Q: The target is glutaredoxin 1 from Rickettsia felis: MNKAILHTIIIYTLASCPYCIKAKALLDEKNVVYEEIEVSNFTQEEKEKFIKKSGGKKTVPQIFIDNIHVGGCDALFDLEKEGRLDKLLEGQPKKKMPAAGA

The starting design is a 91-residue minibinder: GPPPPGEYPMEELSEREEEIMERVYDAIRGLDFREQYRRARELGSRELPSYARMMEDIDRTGSMSERALRLFVEYLLEGFERIKEARRRRQ

This is the structural model for those sequences.
């Protein structure tokens, strides 16, 4: 039983945030499944948990791959520039390809 | 001070900022995606300077493929639409 291999990507976002959008666009280009959690209606308790989980950051996006805090948009793009993002995403579920040209 | 590049405060927009974003959405939602992108930058720069700086910062991190730019604009408009809908429900 290897449920610890439930490869996950979680991105915390706000609808108005261009960096969140850019990060999501990169993840979509990689065709990986991710969970988006919008922070706009967080209770104080949820906000405090988010900040603690994010290493004290009060900003979005915050990206977690297999529960490891990667960071924000710049961190994700740094991994891409370094050629390390594809390897980090290897075990992640893939989205079904949309019909080509449809 | 302002957050570092690549970071956006988690705090909600002011009513003034939401009004501006609704106007931007209404002005661009019927245009093709490249014009939507250009106009969102132009319309935001005068009234939302920090937002305009973020949009310029997005450009400086490298060009997006056509697919990535299309996805970016789709998400941008979805976000503006969500703000507009939330404002409507509060009235």
């Amino acid at each position: 039983m290897n449920k610890a291999i439930l490869h996950t990507i979680i991105i915390y976002t706000l609808a108005s945030c261009p960096y969140c959008i850019k990060a999501k666009a990169l993840l979509d280009e990689k065709n990986v499944v991710y969970e988006e959690i919008e922070v706009s209606n967080f209770t104080q308790e949820e906000k405090e948990k988010f900040i603690k989980k994010s290493g004290g950051k009060k900003t979005v996006p915050q990206i977690f791959i297999d529960n490891i805090h990667v960071g924000g948009c710049d961190a994700l793009f740094d991994l891409e520039k370094e050629g390390r993002l594809d390897k980090l995403l290897e075990g992640q579920p893939k989205k079904k390809m949309p019909a080509a040209g449809a | 001070g302002p957050p570092p590049p690549g970071e956006y405060p988690m705090e909600e927009l002011s009513e003034r900022e939401e009004e501006i974003m609704e106007r931007v959405y209404d002005a661009i939602r019927g245009l093709d995606f490249r014009e939507q992108y250009r106009r969102a930058r132009e319309l935001g720069s005068r009234e939302l300077p920090s937002y305009a700086r973020m949009m310029e910062d997005i450009d400086r991190t490298g060009s997006m493929s056509e697919r990535a730019l299309r996805l970016f604009v789709e998400y941008l408009l979805e976000g503006f639409e969500r703000i507009k809908e939330a404002r409507r429900r509060r009235q």

Where do they meet?

A: The structures and effects on binding described here all come from computational prediction, not from laboratory measurement. The site centres on the target's Ser16, Pro18, Tyr19, Ile21 and Lys22, which the binder covers mainly with its third and fourth helices. The fourth also reaches the target's acidic Asp28, Glu29 and Glu38. Meanwhile, the binder's N-terminal loop pairs backbone to backbone with the target's Lys58 and Val60.

Q: With that as the parent sequence, what does F72D do?

A: The mutant ranks far worse. Phe72, in the binder's fourth helix, rests against the target's Pro18 and Ile21. Aspartate probably fails because it offers a charge to a nonpolar patch, but the mutant cannot be placed reliably on the target, so its contacts are unknown.

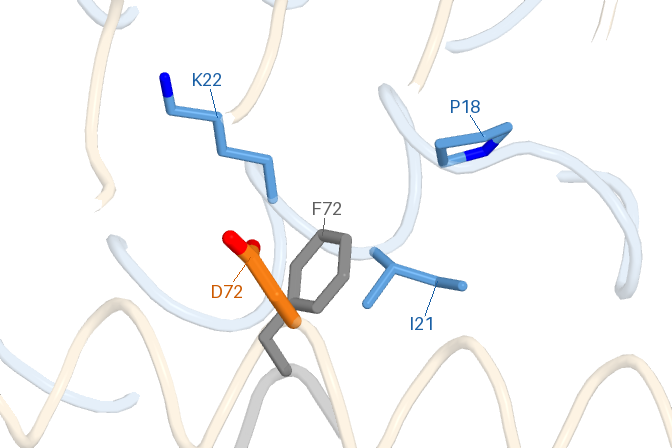
F72D laid onto the parent's pose near target Pro18, Ile21 and Lys22, with the old side chain gray, the new one orange and target residues blue. Here and below, any dashes link polar atoms that lie close in one sampled model; the text counts only contacts that most of the models share.

Q: What about M10E, E12V, Y51F and L76V together?

A: They rank far worse, with no dependable binding mode. In the parent sequence, Met10 nestles among the target's Val39, Phe50 and Ile51, while Tyr51 and Leu76 meet the target's Pro18 and Ile21, respectively. Binder Glu12 is peripheral. Glutamate in methionine's greasy niche is a plausible culprit, though no substitution is isolated.

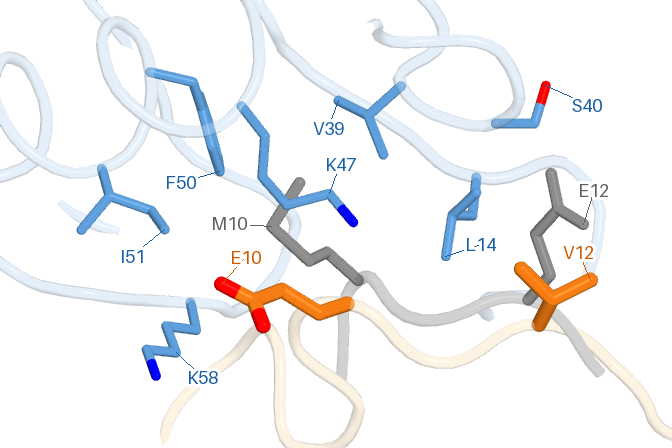
M10E and E12V laid onto the parent's pose, near target Val39, Ser40, Phe50 and Ile51.

Q: And R82L with I83E?

A: This pair also ranks far worse. On the binder's fourth helix, Arg82 forms a salt bridge with target Glu38, and Ile83 lies against target Ser16. The new pose is uncertain, but leucine cannot make that bridge, and glutamate would add negative charge near an acidic strand.

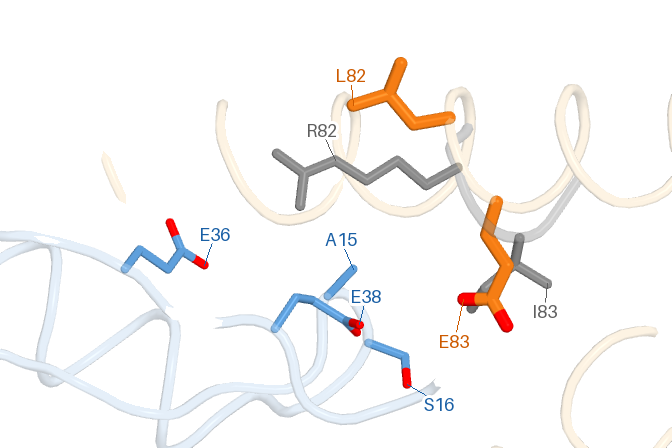
R82L and I83E beside target Ala15, Ser16, Glu36 and Glu38.

Q: How do E7R, D57P, R67M and L76V fare?

A: Far worse, and without a trustworthy pose. The parent's Glu7 and Arg67 pair with the target's Lys57 and Glu29, its Asp57 hydrogen-bonds to target Tyr19, and its Leu76 touches target Ile21. Reversing one charge, removing another, putting proline in a helix and shortening a nonpolar side chain could each contribute.

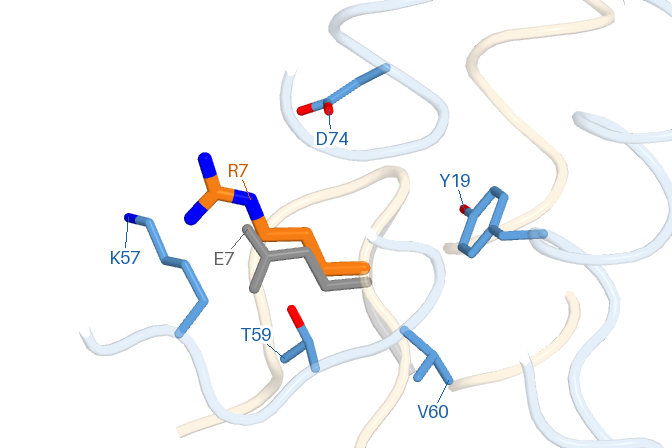
E7R near target Lys57, Thr59 and Val60.

Q: What does S63D do alone?

A: It ranks about the same, so the parent sequence stays. The binder's loop residue Ser63 has no lasting contact with the target, whereas aspartate forms a salt bridge with target Lys22 and touches target Phe77. An exposed ion pair may gain little, since water already satisfies both charges.

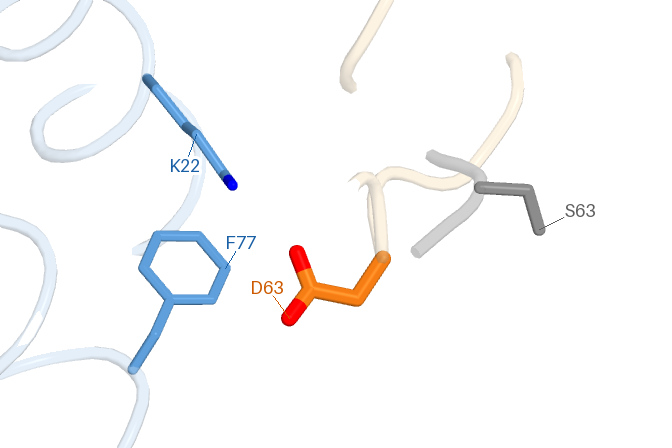
S63D with target Lys22 and Phe77.

Q: Suppose S63D comes with P9D, Y51W and G79S.

A: That mutant ranks better and becomes the parent sequence. In the binder's third helix, Tyr51 touches only target Pro18; the larger tryptophan also reaches target Ile21 and Ser16, hydrogen-bonding to the latter's backbone. Binder Ser79 adds a hydrogen bond to the backbone of target Ala15, which glycine merely grazes. Binder Asp63 bridges as before, and position 9 stays marginal. Tryptophan's broader coverage is an attractive explanation, but neighbouring contacts shift too, and the credit belongs to the group.

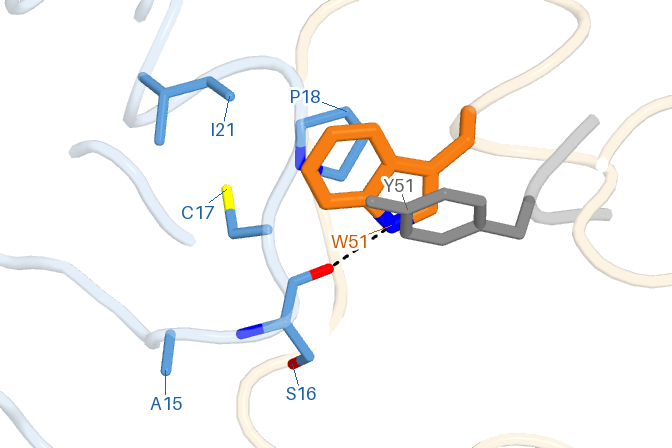
Y51W against target Ser16, Pro18 and Ile21.

Q: What happens with Y75R?

A: It ranks better and is carried forward. Tyr75, on the binder's fourth helix, leans on the target's Ile21 and Lys24 and hydrogen-bonds to its Asp28 and Tyr34. Arginine gives up the packing, keeps the Tyr34 bond and makes a salt bridge with Asp28. That pairing apparently outweighs having the target's positive Lys95 nearby.

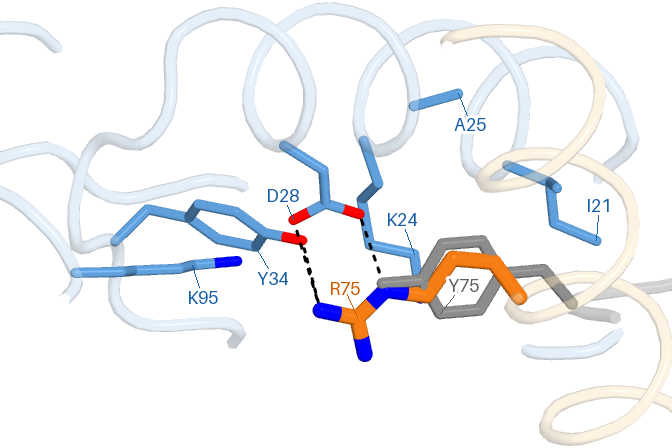
Y75R among target Lys24, Asp28, Tyr34 and Lys95.

Q: And E81R, on the same helix?

A: The ranking is essentially unchanged, and the substitution is not kept. Neither side chain engages the target steadily, which probably explains why a charge reversal is tolerated.

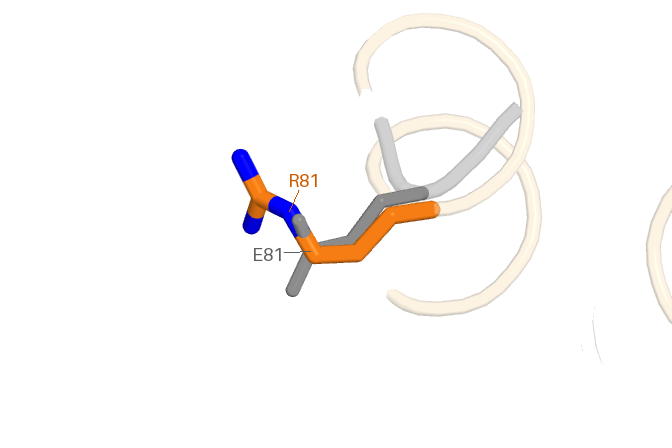
E81R, with no target residue close enough to draw.

Q: What about G44L with F80L?

A: The pair ranks better and joins the parent sequence. These positions, in the binder's second and fourth helices, make no persistent target contact before or after. Elsewhere, binder Ser50 comes to rest on target Pro18. The leucines might adjust the binder's own packing, but the contacts do not settle the cause.

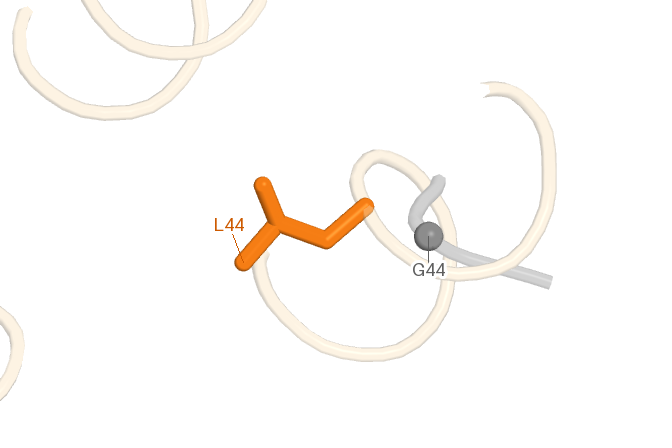
G44L, with no target residue within drawing range.

Q: How does a mutant with M21G, M54F, D63S and R82E compare?

A: It ranks far worse. Glycine loses binder Met21's contact with target Ser16, and serine gives up the bridge to target Lys22. Binder Arg82, which now pairs with the target's Glu36 and Glu38, becomes a negative charge beside Glu38. Binder Phe54 keeps methionine's partners. Repulsion and lost contacts probably combine, in unknown proportions.

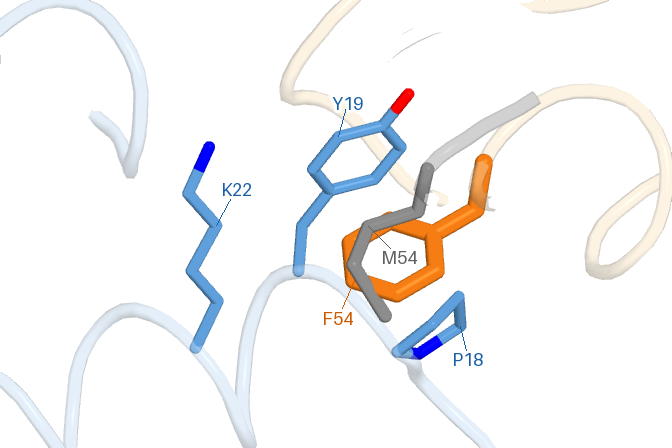
M54F beside target Pro18, Tyr19 and Lys22.

Q: And D9Q, L13Q, L71Y and R75Y?

A: Far worse than the parent sequence. Restoring binder Tyr75 removes the salt bridge with target Asp28, consistent with arginine's earlier advantage, though that may not explain the whole drop. Binder Gln13 trades packing on target Ser16 for a hydrogen bond, Tyr71 puts a bulkier group against leucine's partners, and Gln9 stays at the fringe.

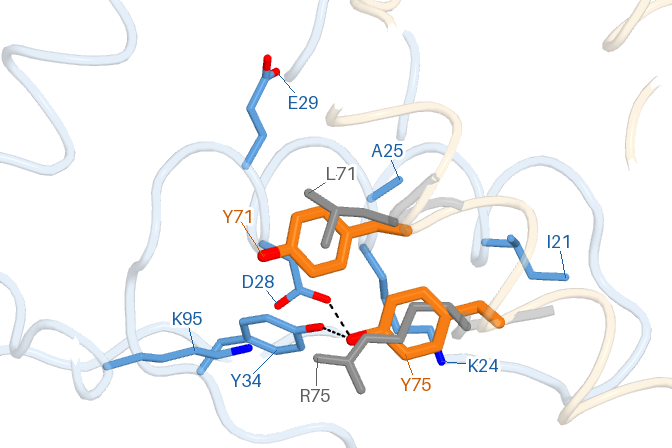
R75Y and L71Y near target Ala25, Asp28, Glu29 and Tyr34.

Q: What comes of M10I, S50A, M54L and A68E?

A: They rank level with the parent sequence and are not adopted. Binder Ile10 fills methionine's niche and keeps the backbone bond to target Lys58, while Ala50 and Leu54 still cover target Pro18. Binder Glu68 brings a like charge near target Glu29, and binder Asp63 loses its bridge, but new bridges form to the target's Lys24 and Lys47. Gains and losses may cancel.

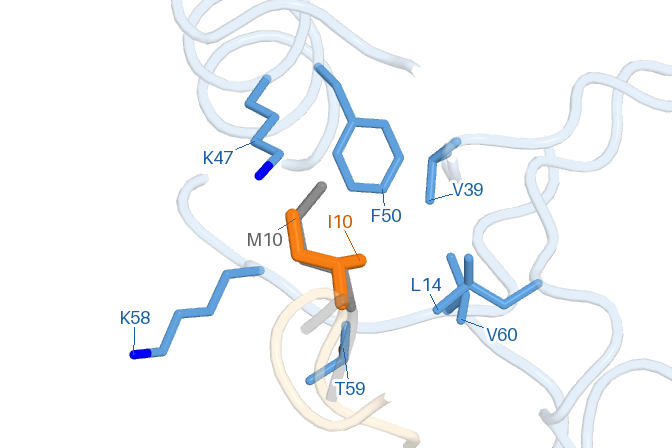
M10I among target Val39, Lys47, Phe50 and Lys58.

Q: What about L13Y, P49E, E74R and S79A?

A: Again the ranking hardly moves, and the parent sequence stands. Binder Tyr13 retains contact with target Ser16, and Ala79 sits against the target's Ala15 and Ile21 as serine does, suggesting the hydroxyl is dispensable. Binder Arg74 gains a bridge to target Asp28 but approaches target Lys95. Position 49 remains off the interface.

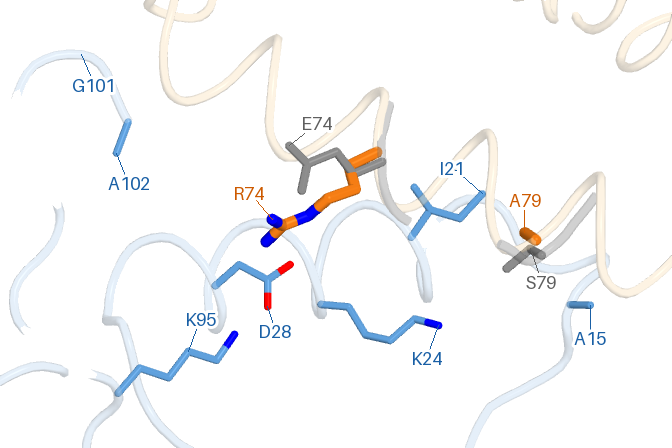
S79A and E74R with target Ala15, Ile21, Asp28 and Lys95.

Q: How do M64D and I83T do?

A: This mutant ranks far worse. The binder's loop residue Met64 lies against the target's Lys22 and Phe77; aspartate loses both, as does neighbouring Asp63. Binder Thr83 only brushes target Ala15, where isoleucine covers Ala15 and Ser16. Both substitutions remove nonpolar contact, so either could be responsible.

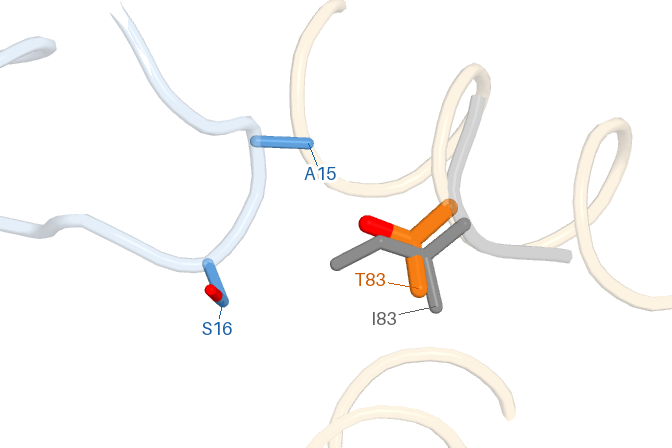
I83T beside target Ala15 and Ser16.

Q: And D9L, S65R, R70L and R75H?

A: Together they rank far worse. Binder His75 hydrogen-bonds to target Asp28 but lacks arginine's salt bridge. Binder Arg65 turns serine's hydrogen bond with target Glu29 into a bridge, while binder Arg67 loses its bond to that residue's backbone. Positions 9 and 70 have little or no target contact. Losing Arg75 is a likely contributor, though not isolated here.

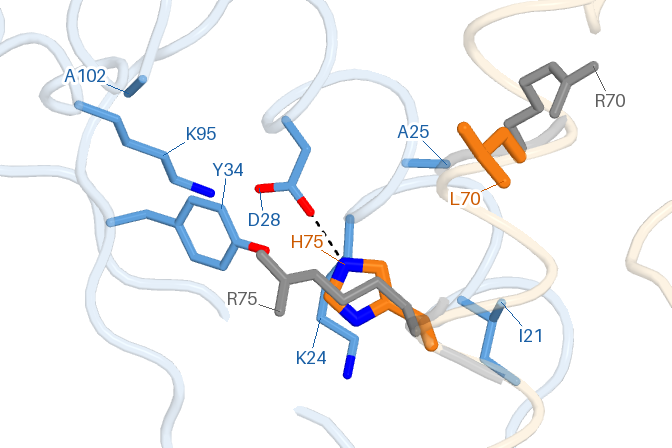
R75H and R70L with target Ile21, Lys24, Asp28 and Tyr34.

Q: What do R67Y and L76F do?

A: They rank far worse. Binder Tyr67 abandons arginine's partner, target Glu29, for Ala99 in the target's tail. Binder Phe76 still meets target Ile21, but binder Trp51 no longer does, and Met21 and Ser50 also lose their target contacts. The larger ring may crowd the centre, although losing Glu29 could matter as much.

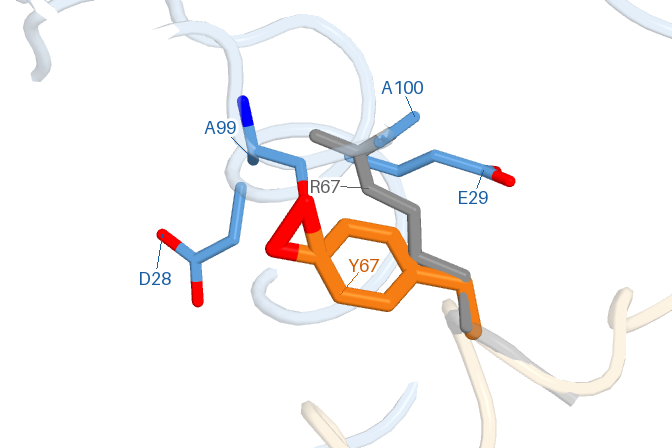
R67Y near target Asp28, Glu29 and Ala99.

Q: What about G6T?

A: It makes no real difference to the ranking and is left out. Either residue in this binder loop only skims the target near Tyr19 and Val60. Binder Tyr8 loses its hydrogen bond to target Ser16, apparently at little cost.

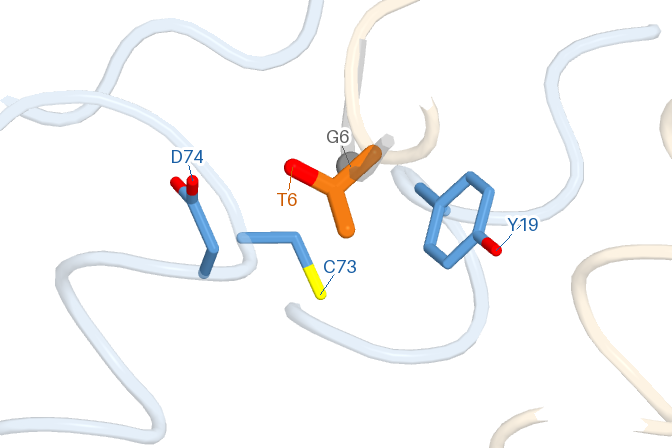
G6T near target Tyr19, Cys73 and Asp74.

Q: And M64D with L76Y?

A: That combination ranks far worse. Binder positions 63 and 64 again let go of the target's Lys22 and Phe77, and Asp63 ends up near the like charge of target Glu29. Binder Tyr76 keeps leucine's contact with target Ile21. The repeated pattern points toward M64D, but it never appears alone, and every mutant altering Leu76 also falls sharply.

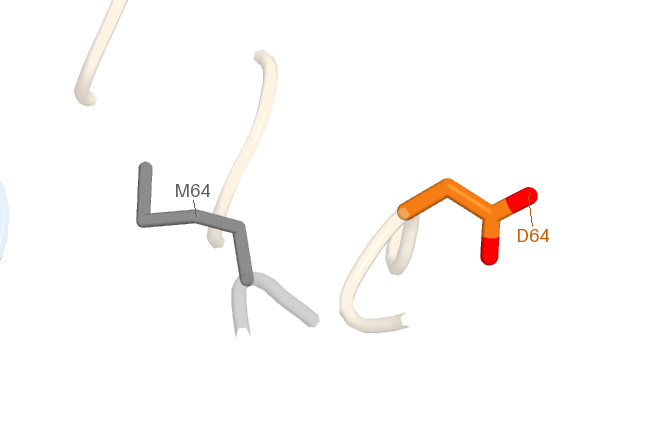
M64D with the old binder laid onto the new pose and no target residue close enough to draw.

Q: Which design is best overall?

A: The one carrying P9D, G44L, Y51W, S63D, Y75R, G79S and F80L. It ranks far better than the start, and its interface is predicted with confidence. Its sequence is: GPPPPGEYDMEELSEREEEIMERVYDAIRGLDFREQYRRARELLSRELPSWARMMEDIDRTGDMSERALRLFVERLLESLERIKEARRRRQ

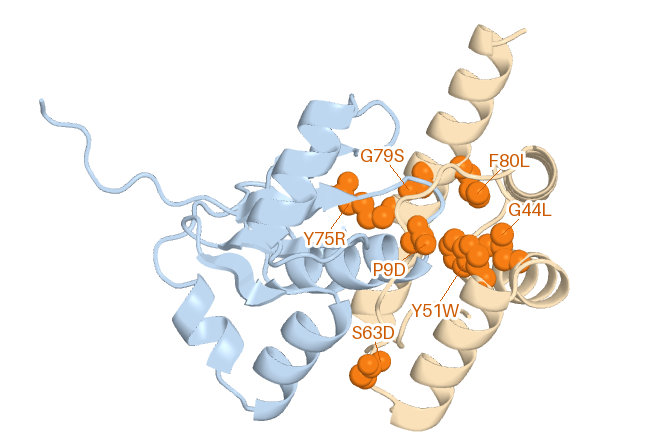
The final complex, with the target pale blue, the binder pale orange and side chains that differ from the start as orange spheres.

Q: So what does this target want from a binder?

A: The predictions favor nonpolar cover around the target's Pro18, Ile21 and Lys22, supplied by the binder's Trp51, Met54, Phe72 and Leu76. Binder Met64 extends it to target Phe77, and Ile83 to target Ala15 and Ser16. In the binder's N-terminal loop, Tyr8 and Met10 combine backbone hydrogen bonds with packing. Isoleucine at 10, leucine at 54 and alanine at 79 appear tolerated in combinations.

Around that centre, they favor complementary charges: binder Arg75 facing target Asp28, and binder Arg82 facing target Glu36 and Glu38. The binder's Glu7 and Asp63 pair with target lysines, though adding the Asp63 bridge alone leaves the ranking unchanged.

They disfavor acidic residues at the nonpolar binder positions 10, 64, 72 and 83, replacing the arginines at 67, 75 and 82, and changing the size of Leu76. Single substitutions support the preferences at 72 and 75; the rest are inferred from grouped changes.